Interviewer: The target is Trafficking protein particle complex subunit 6A, from Eutheria.

Target sequence: MADAVLFEFLHTEMVAELWAPNPDPGPGGPKMSLSVLEGMGFRVGQALGERLPRETLSFREELDVLKFLCKDLWVAVFQKQMDGLRTNHQGTYVLQDNSFPLLVPMASGLQYVEEAPKFLAFTCGLLCGTLHTLGFQSLVTASVTALPACRFQVVILKS

Starting binder: QDDSSSSKPNMPPFSFKSPKDRRRAVRMLKADVEEYSRIHGGGSALVRLLIQMLDKIEQERDFSEVLLRFLQAALELLAQ

This is the structural model for those sequences.
């Protein structure tokens, strides 16, 4: 309980600190900032995935791994489960959270939709890094349906 | 063959095994953040926030590994 509140607070402060106004914006502007947060998420996801026991790593199918993300991982990080998981059964998955904790402080109007990528980048990285440690390369993108609801599209890449 | 598992209602994933292990992990990370701050001339506002958060959670009875991993990742990226 307290962990989720502290996590949300730290994340919000890091978003604010990492994207403080830069008087000399380079060509990598907001994209570089998103990349930093994605990188942080990726490293956390790797570390969490490395703590899983081998019996948990005996997942048999992609879907089982995605269910683990929606349930066990989400509970560990955000103290809730995802609200939905859909798949086209061809490697594309959509994970739905109707009240995503990192977006709740921003639920005030459409003007905040343009800022939402800053608040979702870490979590995209988290999903990607966890999947990577579990043996899956993926592309994770996020979108806001209506604050504070969001969706994460996960495409498992074949090698 | 292996009965050491003893049963399961279980530990939540990503939990520290003991309060002693938790305190040790927090102290180690705090030392790393302070060393980073010393090397880089007092550190950024983010480094100060990390130190404040680590001080606060060092006193907490119940603290998950997820938050510690988040703090570790933040330091590692700042050190680049």

Designer: All structures and binding outcomes here are computed predictions, not measurements.

Interviewer: Is the binder mutant Phe70Ser+Leu77Gln predicted to bind worse?

Designer: No, about equally, so the starting binder remains the working design. Phe70 lies against the target's Phe7, Leu10, His11, Met14, Met40, Val44 and Phe122, while little serine reaches only Phe7. Farther along the third helix, Gln77 keeps the target's Met40 and adds Val36. The changes may offset each other.

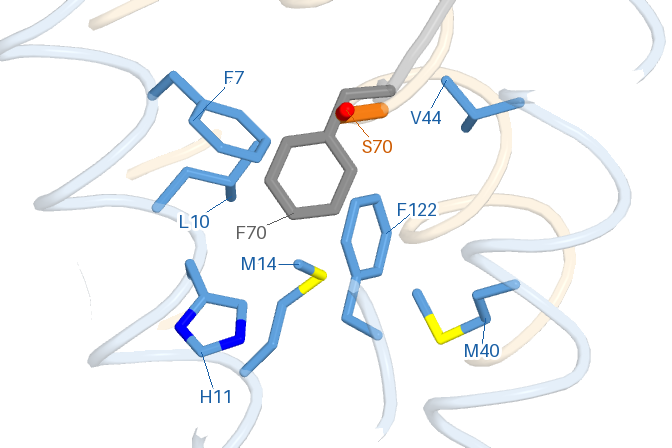
Phe70Ser near the target's Phe7, Leu10 and Met14, with the old side chain gray, the new one orange and target residues blue. Only one of the repeated predictions is pictured each time, with dashes for its possible hydrogen bonds; only those that persist from model to model count as bonds in the text.

Interviewer: Is Glu65Ala+Phe70Ala a predicted improvement?

Designer: No, a step backward, with no reliable placement on the target. Alanines can supply neither Glu65's salt bridge to the target's Arg51 nor Phe70's broad hydrophobic contact, and either loss could matter.

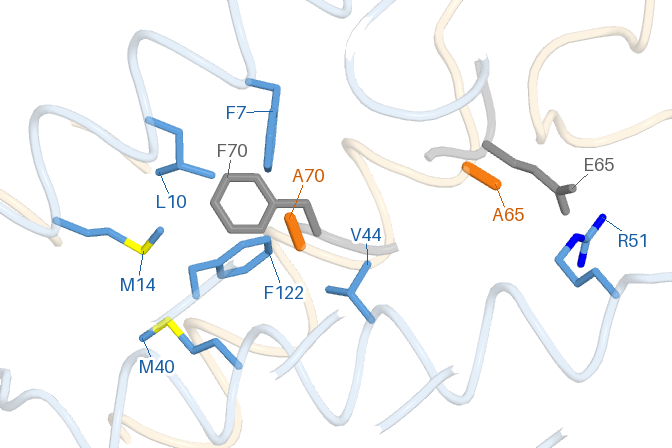
Glu65Ala+Phe70Ala with the target's Phe7, Leu10 and Arg51.

Interviewer: Does Leu50Val+Arg69Thr make the modelled binder stickier?

Designer: No, less sticky, and its position is uncertain. Leu50, in the second helix, has no lasting target contact. Arg69 rests against the target's Val44 and Ala47, though near the similarly charged Arg51. Both replacements are beta-branched and might weaken their helices.

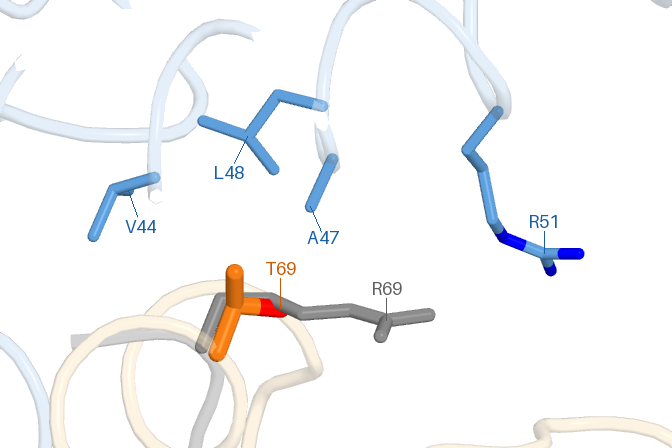
Arg69Thr with the target's Val44, Ala47 and Arg51.

Interviewer: Should we expect Glu65Lys+Phe70His to bind worse?

Designer: Yes, worse, without a dependable docking arrangement. Lysine would put positive charge where Glu65 pairs with the target's Arg51, and histidine brings a polar ring to a largely oily patch.

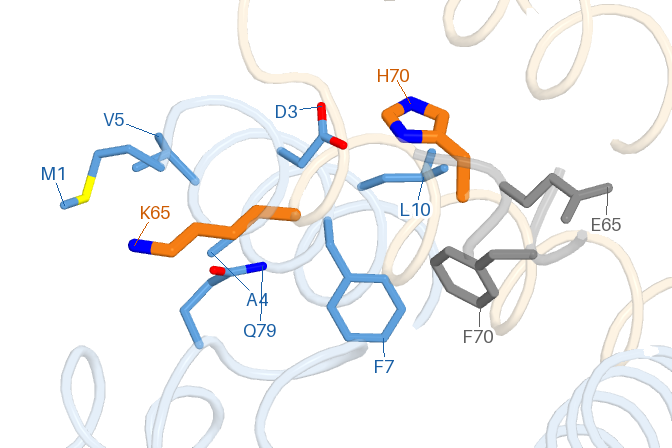
Glu65Lys+Phe70His laid onto the earlier pose, with the target's Asp3, Phe7 and Leu10.

Interviewer: Does Leu49Arg+Arg69Thr improve on the working design?

Designer: No, it's a predicted setback, again with uncertain placement. Leu49 meets the target's Leu10 and Glu13. Arginine might suit the glutamate but sit poorly beside the leucine. Both mutants containing Thr69 fall behind, though neither isolates it.

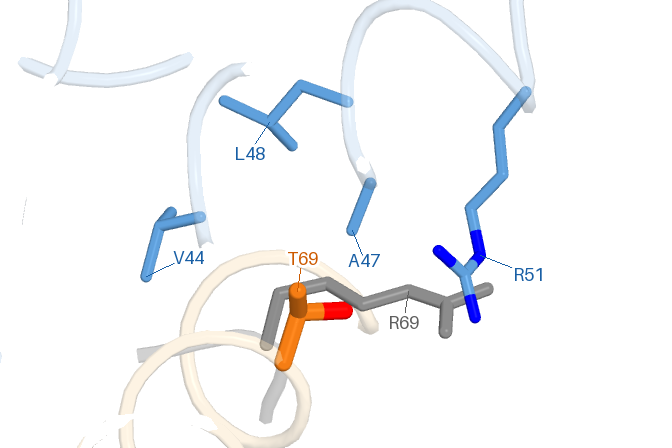
Arg69Thr beside the target's Val44, Leu48 and Arg51.

Interviewer: Is Arg69Asn+Ala73Trp expected to be stickier?

Designer: No, less sticky, and no convincing complex emerges. Ala73 just grazes the target's Met40, Arg43 and Val44, so tryptophan may be too large for the gap. Asparagine also lacks the long stalk that Arg69 lays against the target.

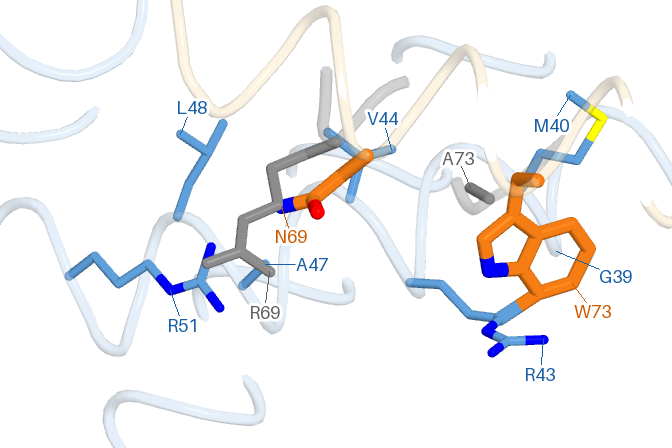
Arg69Asn+Ala73Trp with the target's Met40, Arg43, Val44 and Ala47.

Interviewer: Will Lys17Asp+Leu77Gln bind worse in the model?

Designer: No, far better, and it becomes the working design. Where Leu77 meets only the target's Met40, glutamine also reaches Val36 and hydrogen-bonds to Arg43, which suits a site with both oily and polar groups. Loop position 17 has no persistent contact before or after, but its charge reversal could still contribute.

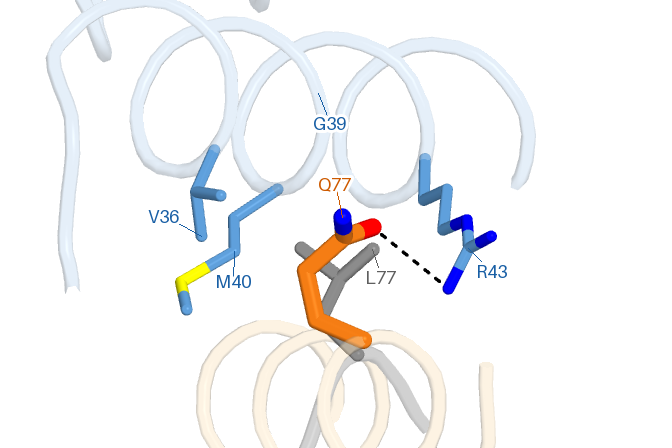
Leu77Gln with the target's Val36, Met40 and Arg43.

Interviewer: Is Ser15Ala a predicted improvement on that?

Designer: Yes, a large one, and it carries forward. Ser15, in the loop, makes no stable contact, and alanine only brushes the target's Arg51, so the benefit is probably indirect. The binder's neighbouring Phe14 gains the target's Phe68. Around the target's Asp3, the binder's Arg22 forms a salt bridge, Ser64 loses its hydrogen bonds and Glu60 brings like charge close.

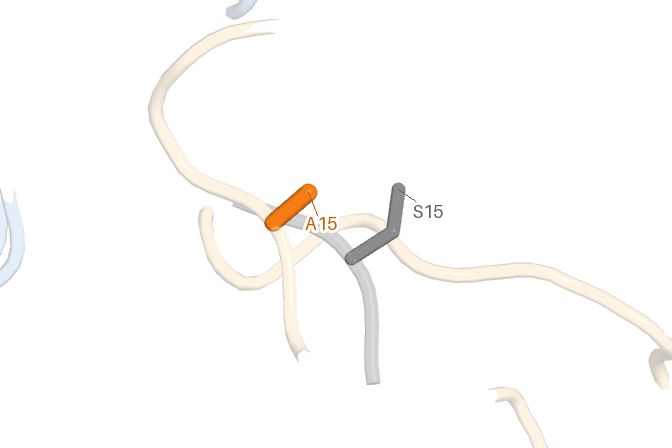
Ser15Ala, with no target residue close enough to draw.

Interviewer: Does Phe70Thr make the predicted complex stickier?

Designer: No, far less sticky. Threonine keeps the target's Phe7, Leu10 and Phe122 but loses His11, Met14 and Met40. This lone change suggests the ring's reach matters, and that Gln77 may have masked serine's cost earlier.

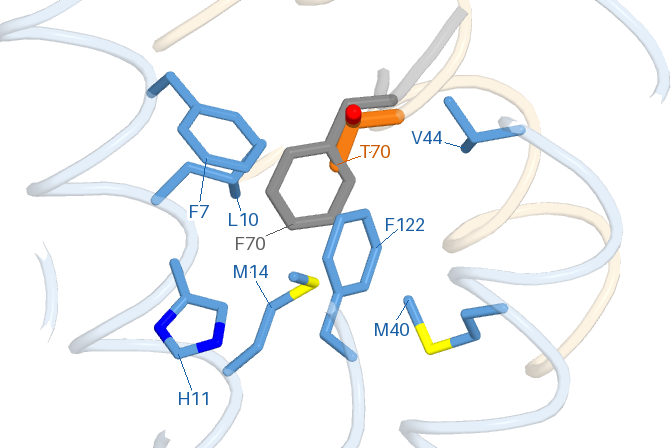
Phe70Thr with the target's Phe7, His11, Met14 and Met40.

Interviewer: Is Arg22Met+Glu60Asp expected to bind worse?

Designer: Yes, much worse. Methionine in the first helix cannot make Arg22's salt bridge to the target's Asp3. The shorter Asp60 no longer sits near Asp3, but any relief from repulsion is apparently too small to compensate.

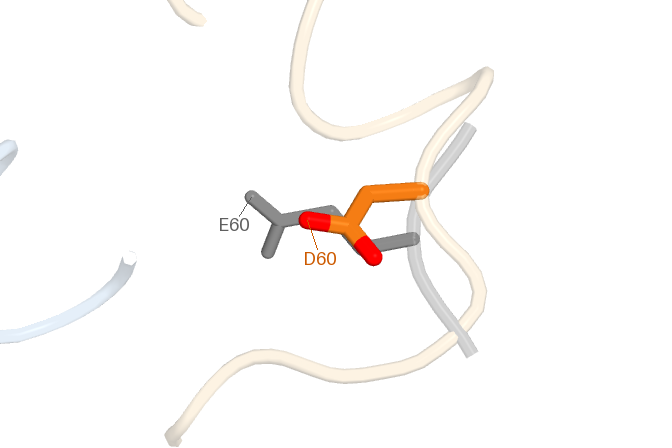
Glu60Asp, with the old binder laid onto the new pose and no target residue near enough to draw.

Interviewer: Does the model rate Phe14Tyr+Phe70Gln an improvement?

Designer: No, a big step backward, with no trustworthy pose. The binder's Phe14 nestles among the target's Leu48, Leu52, Phe68, Leu73 and Ala76. Tyrosine's hydroxyl and glutamine's amide each bring polarity to a hydrophobic site, and either could be responsible.

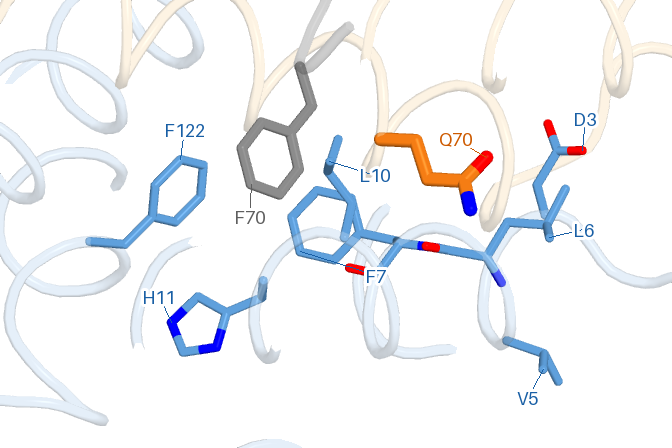
Phe70Gln laid onto the earlier pose, with the target's Phe7, Leu10 and Phe122.

Interviewer: Is Arg69Ile+Phe70Thr predicted to be stickier?

Designer: No, less sticky. Isoleucine removes the like charge near the target's Arg51 and touches Val44 as well as Ala47. But Thr70 again misses the target's His11, Met14 and Met40, while the binder's Phe14 loses much of its pocket. The drop is smaller than with Thr70 alone, so isoleucine may help here.

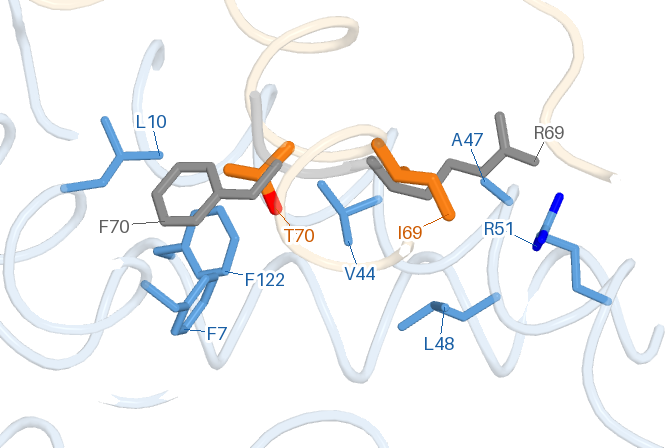
Arg69Ile+Phe70Thr with the target's Phe7, Val44, Ala47 and Arg51.

Interviewer: Is Glu60Met+Asp62Glu going to bind worse?

Designer: Yes, far worse by prediction. Both original loop acids lie near the target's Asp3. Met60 now touches Asp3 and Leu6, and Glu62 only skims Asp3. That looks favourable, but the binder's Arg22 loses its salt bridge and Phe14 loses the target's Phe68, perhaps outweighing the gain.

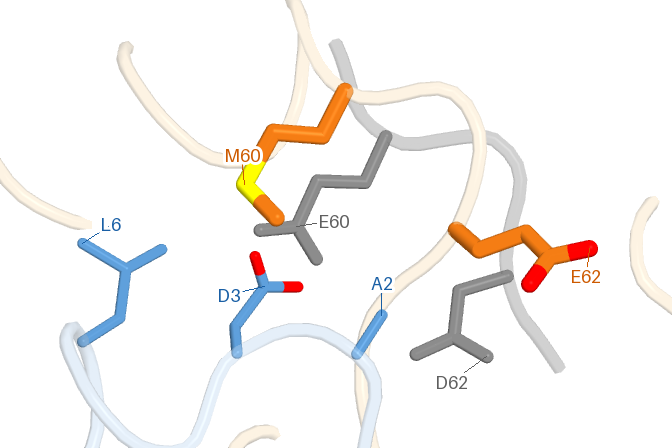
Glu60Met+Asp62Glu with the target's Ala2, Asp3 and Leu6, the old binder laid onto the new pose.

Interviewer: Is Ser64Lys+Gln77Arg an expected improvement?

Designer: No, a major setback, and the binder's placement is doubtful. Ser64 lightly touches the target's Asp3, which lysine might complement. However, arginine replacing Gln77 at the target's Val36 and Met40 could be repelled by nearby Arg43.

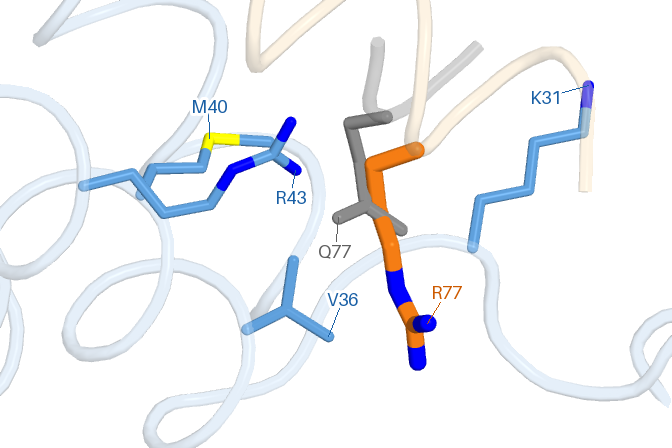
Gln77Arg with the target's Val36, Met40 and Arg43.

Interviewer: Does Ser64Ala+Leu71Val make it stickier in the model?

Designer: No, much less sticky. Ala64 hydrogen-bonds to the target's Asp3 through its backbone, but the binder's Arg22 loses its bridge there. Leu71 sits against the target's Leu10, which the shorter valine hardly reaches, plausibly loosening the hydrophobic fit.

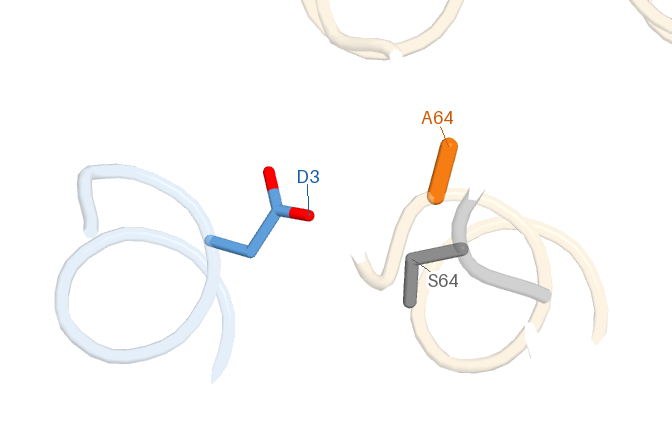
Ser64Ala with the target's Asp3, the old binder laid onto the new pose.

Interviewer: Is Phe14Lys predicted to bind worse?

Designer: Yes, far worse. Lysine keeps none of the ring's contacts with the target's Leu48, Leu52, Phe68, Leu73 and Ala76, probably because burying a charge there is costly. A new salt bridge from the binder's Asp17 to the target's Arg51 doesn't rescue it.

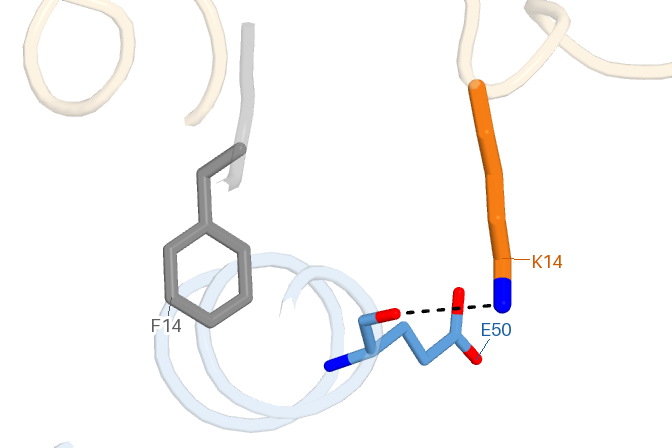
Phe14Lys with the target's Glu50, the old binder laid onto the new pose.

Interviewer: Does Gln77Met improve the predicted binding?

Designer: No, it's a large step backward, although methionine keeps the target's Val36 and Met40 and adds Met32. The local contacts don't explain that. This site may prefer a neutral polar tip, and elsewhere the binder's Arg22 loses its salt bridge.

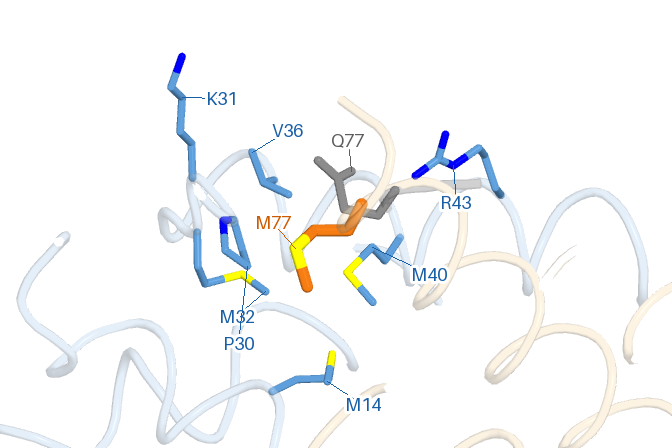
Gln77Met with the target's Met32, Val36, Met40 and Arg43.

Interviewer: Should Met53Ile+Ala73Val make the binder stickier?

Designer: Yes, it's predicted to be stickier, and both changes stay. Ile53, in the second helix, keeps the target's Leu6 and Leu10 but gives up Phe9. Val73 settles against the target's Met40, Arg43 and Val44, which alanine only grazes. Filling that gap may outweigh the loss of the binder's Glu76 salt bridge to Arg43, though neither change is isolated.

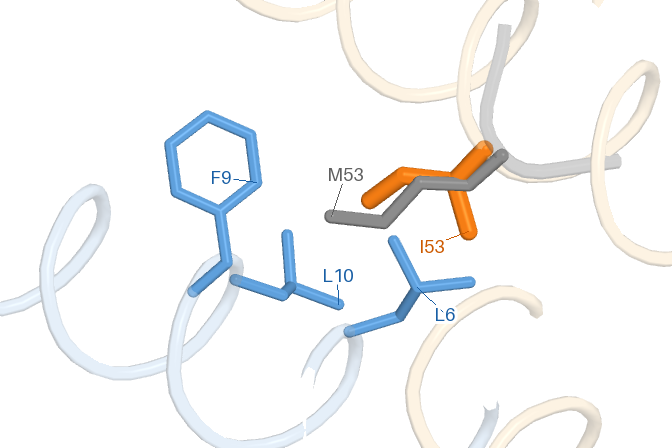
Met53Ile with the target's Leu6, Phe9 and Leu10.

Interviewer: Which design comes out best?

Designer: That last mutant, carrying Ser15Ala+Lys17Asp+Met53Ile+Ala73Val+Leu77Gln. It has a confidently modelled interface and far better predicted binding than the start.

Final sequence: QDDSSSSKPNMPPFAFDSPKDRRRAVRMLKADVEEYSRIHGGGSALVRLLIQILDKIEQERDFSEVLLRFLQVALEQLAQ

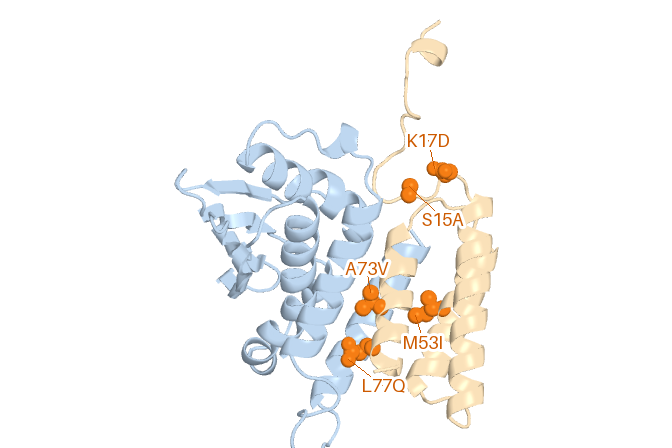
The final complex, with the target pale blue, the binder pale orange and side chains that differ from the start as orange spheres.

Interviewer: What does this target want from a binder?

Designer: The predictions favor phenylalanine at binder position 14, in the target's pocket around Leu48 and Leu73, and at 70, spanning its Phe7 to Met14 stretch. Aliphatic side chains at binder positions 46, 49, 53, 66, 67 and 71 extend the hydrophobic face. The best model also has valine at 73, alanine at 15 and a neutral amide at 77, beside the target's Arg43. Its Arg22 and Glu65 form salt bridges with the target's Asp3 and Arg51.

The predictions disfavor lysine at 14, threonine at 70 and methionine at 77. Paired changes suggest, less firmly, avoiding great bulk at 73, positive charge at 65 or 77, a shorter side chain at 71 and the loss of Arg22.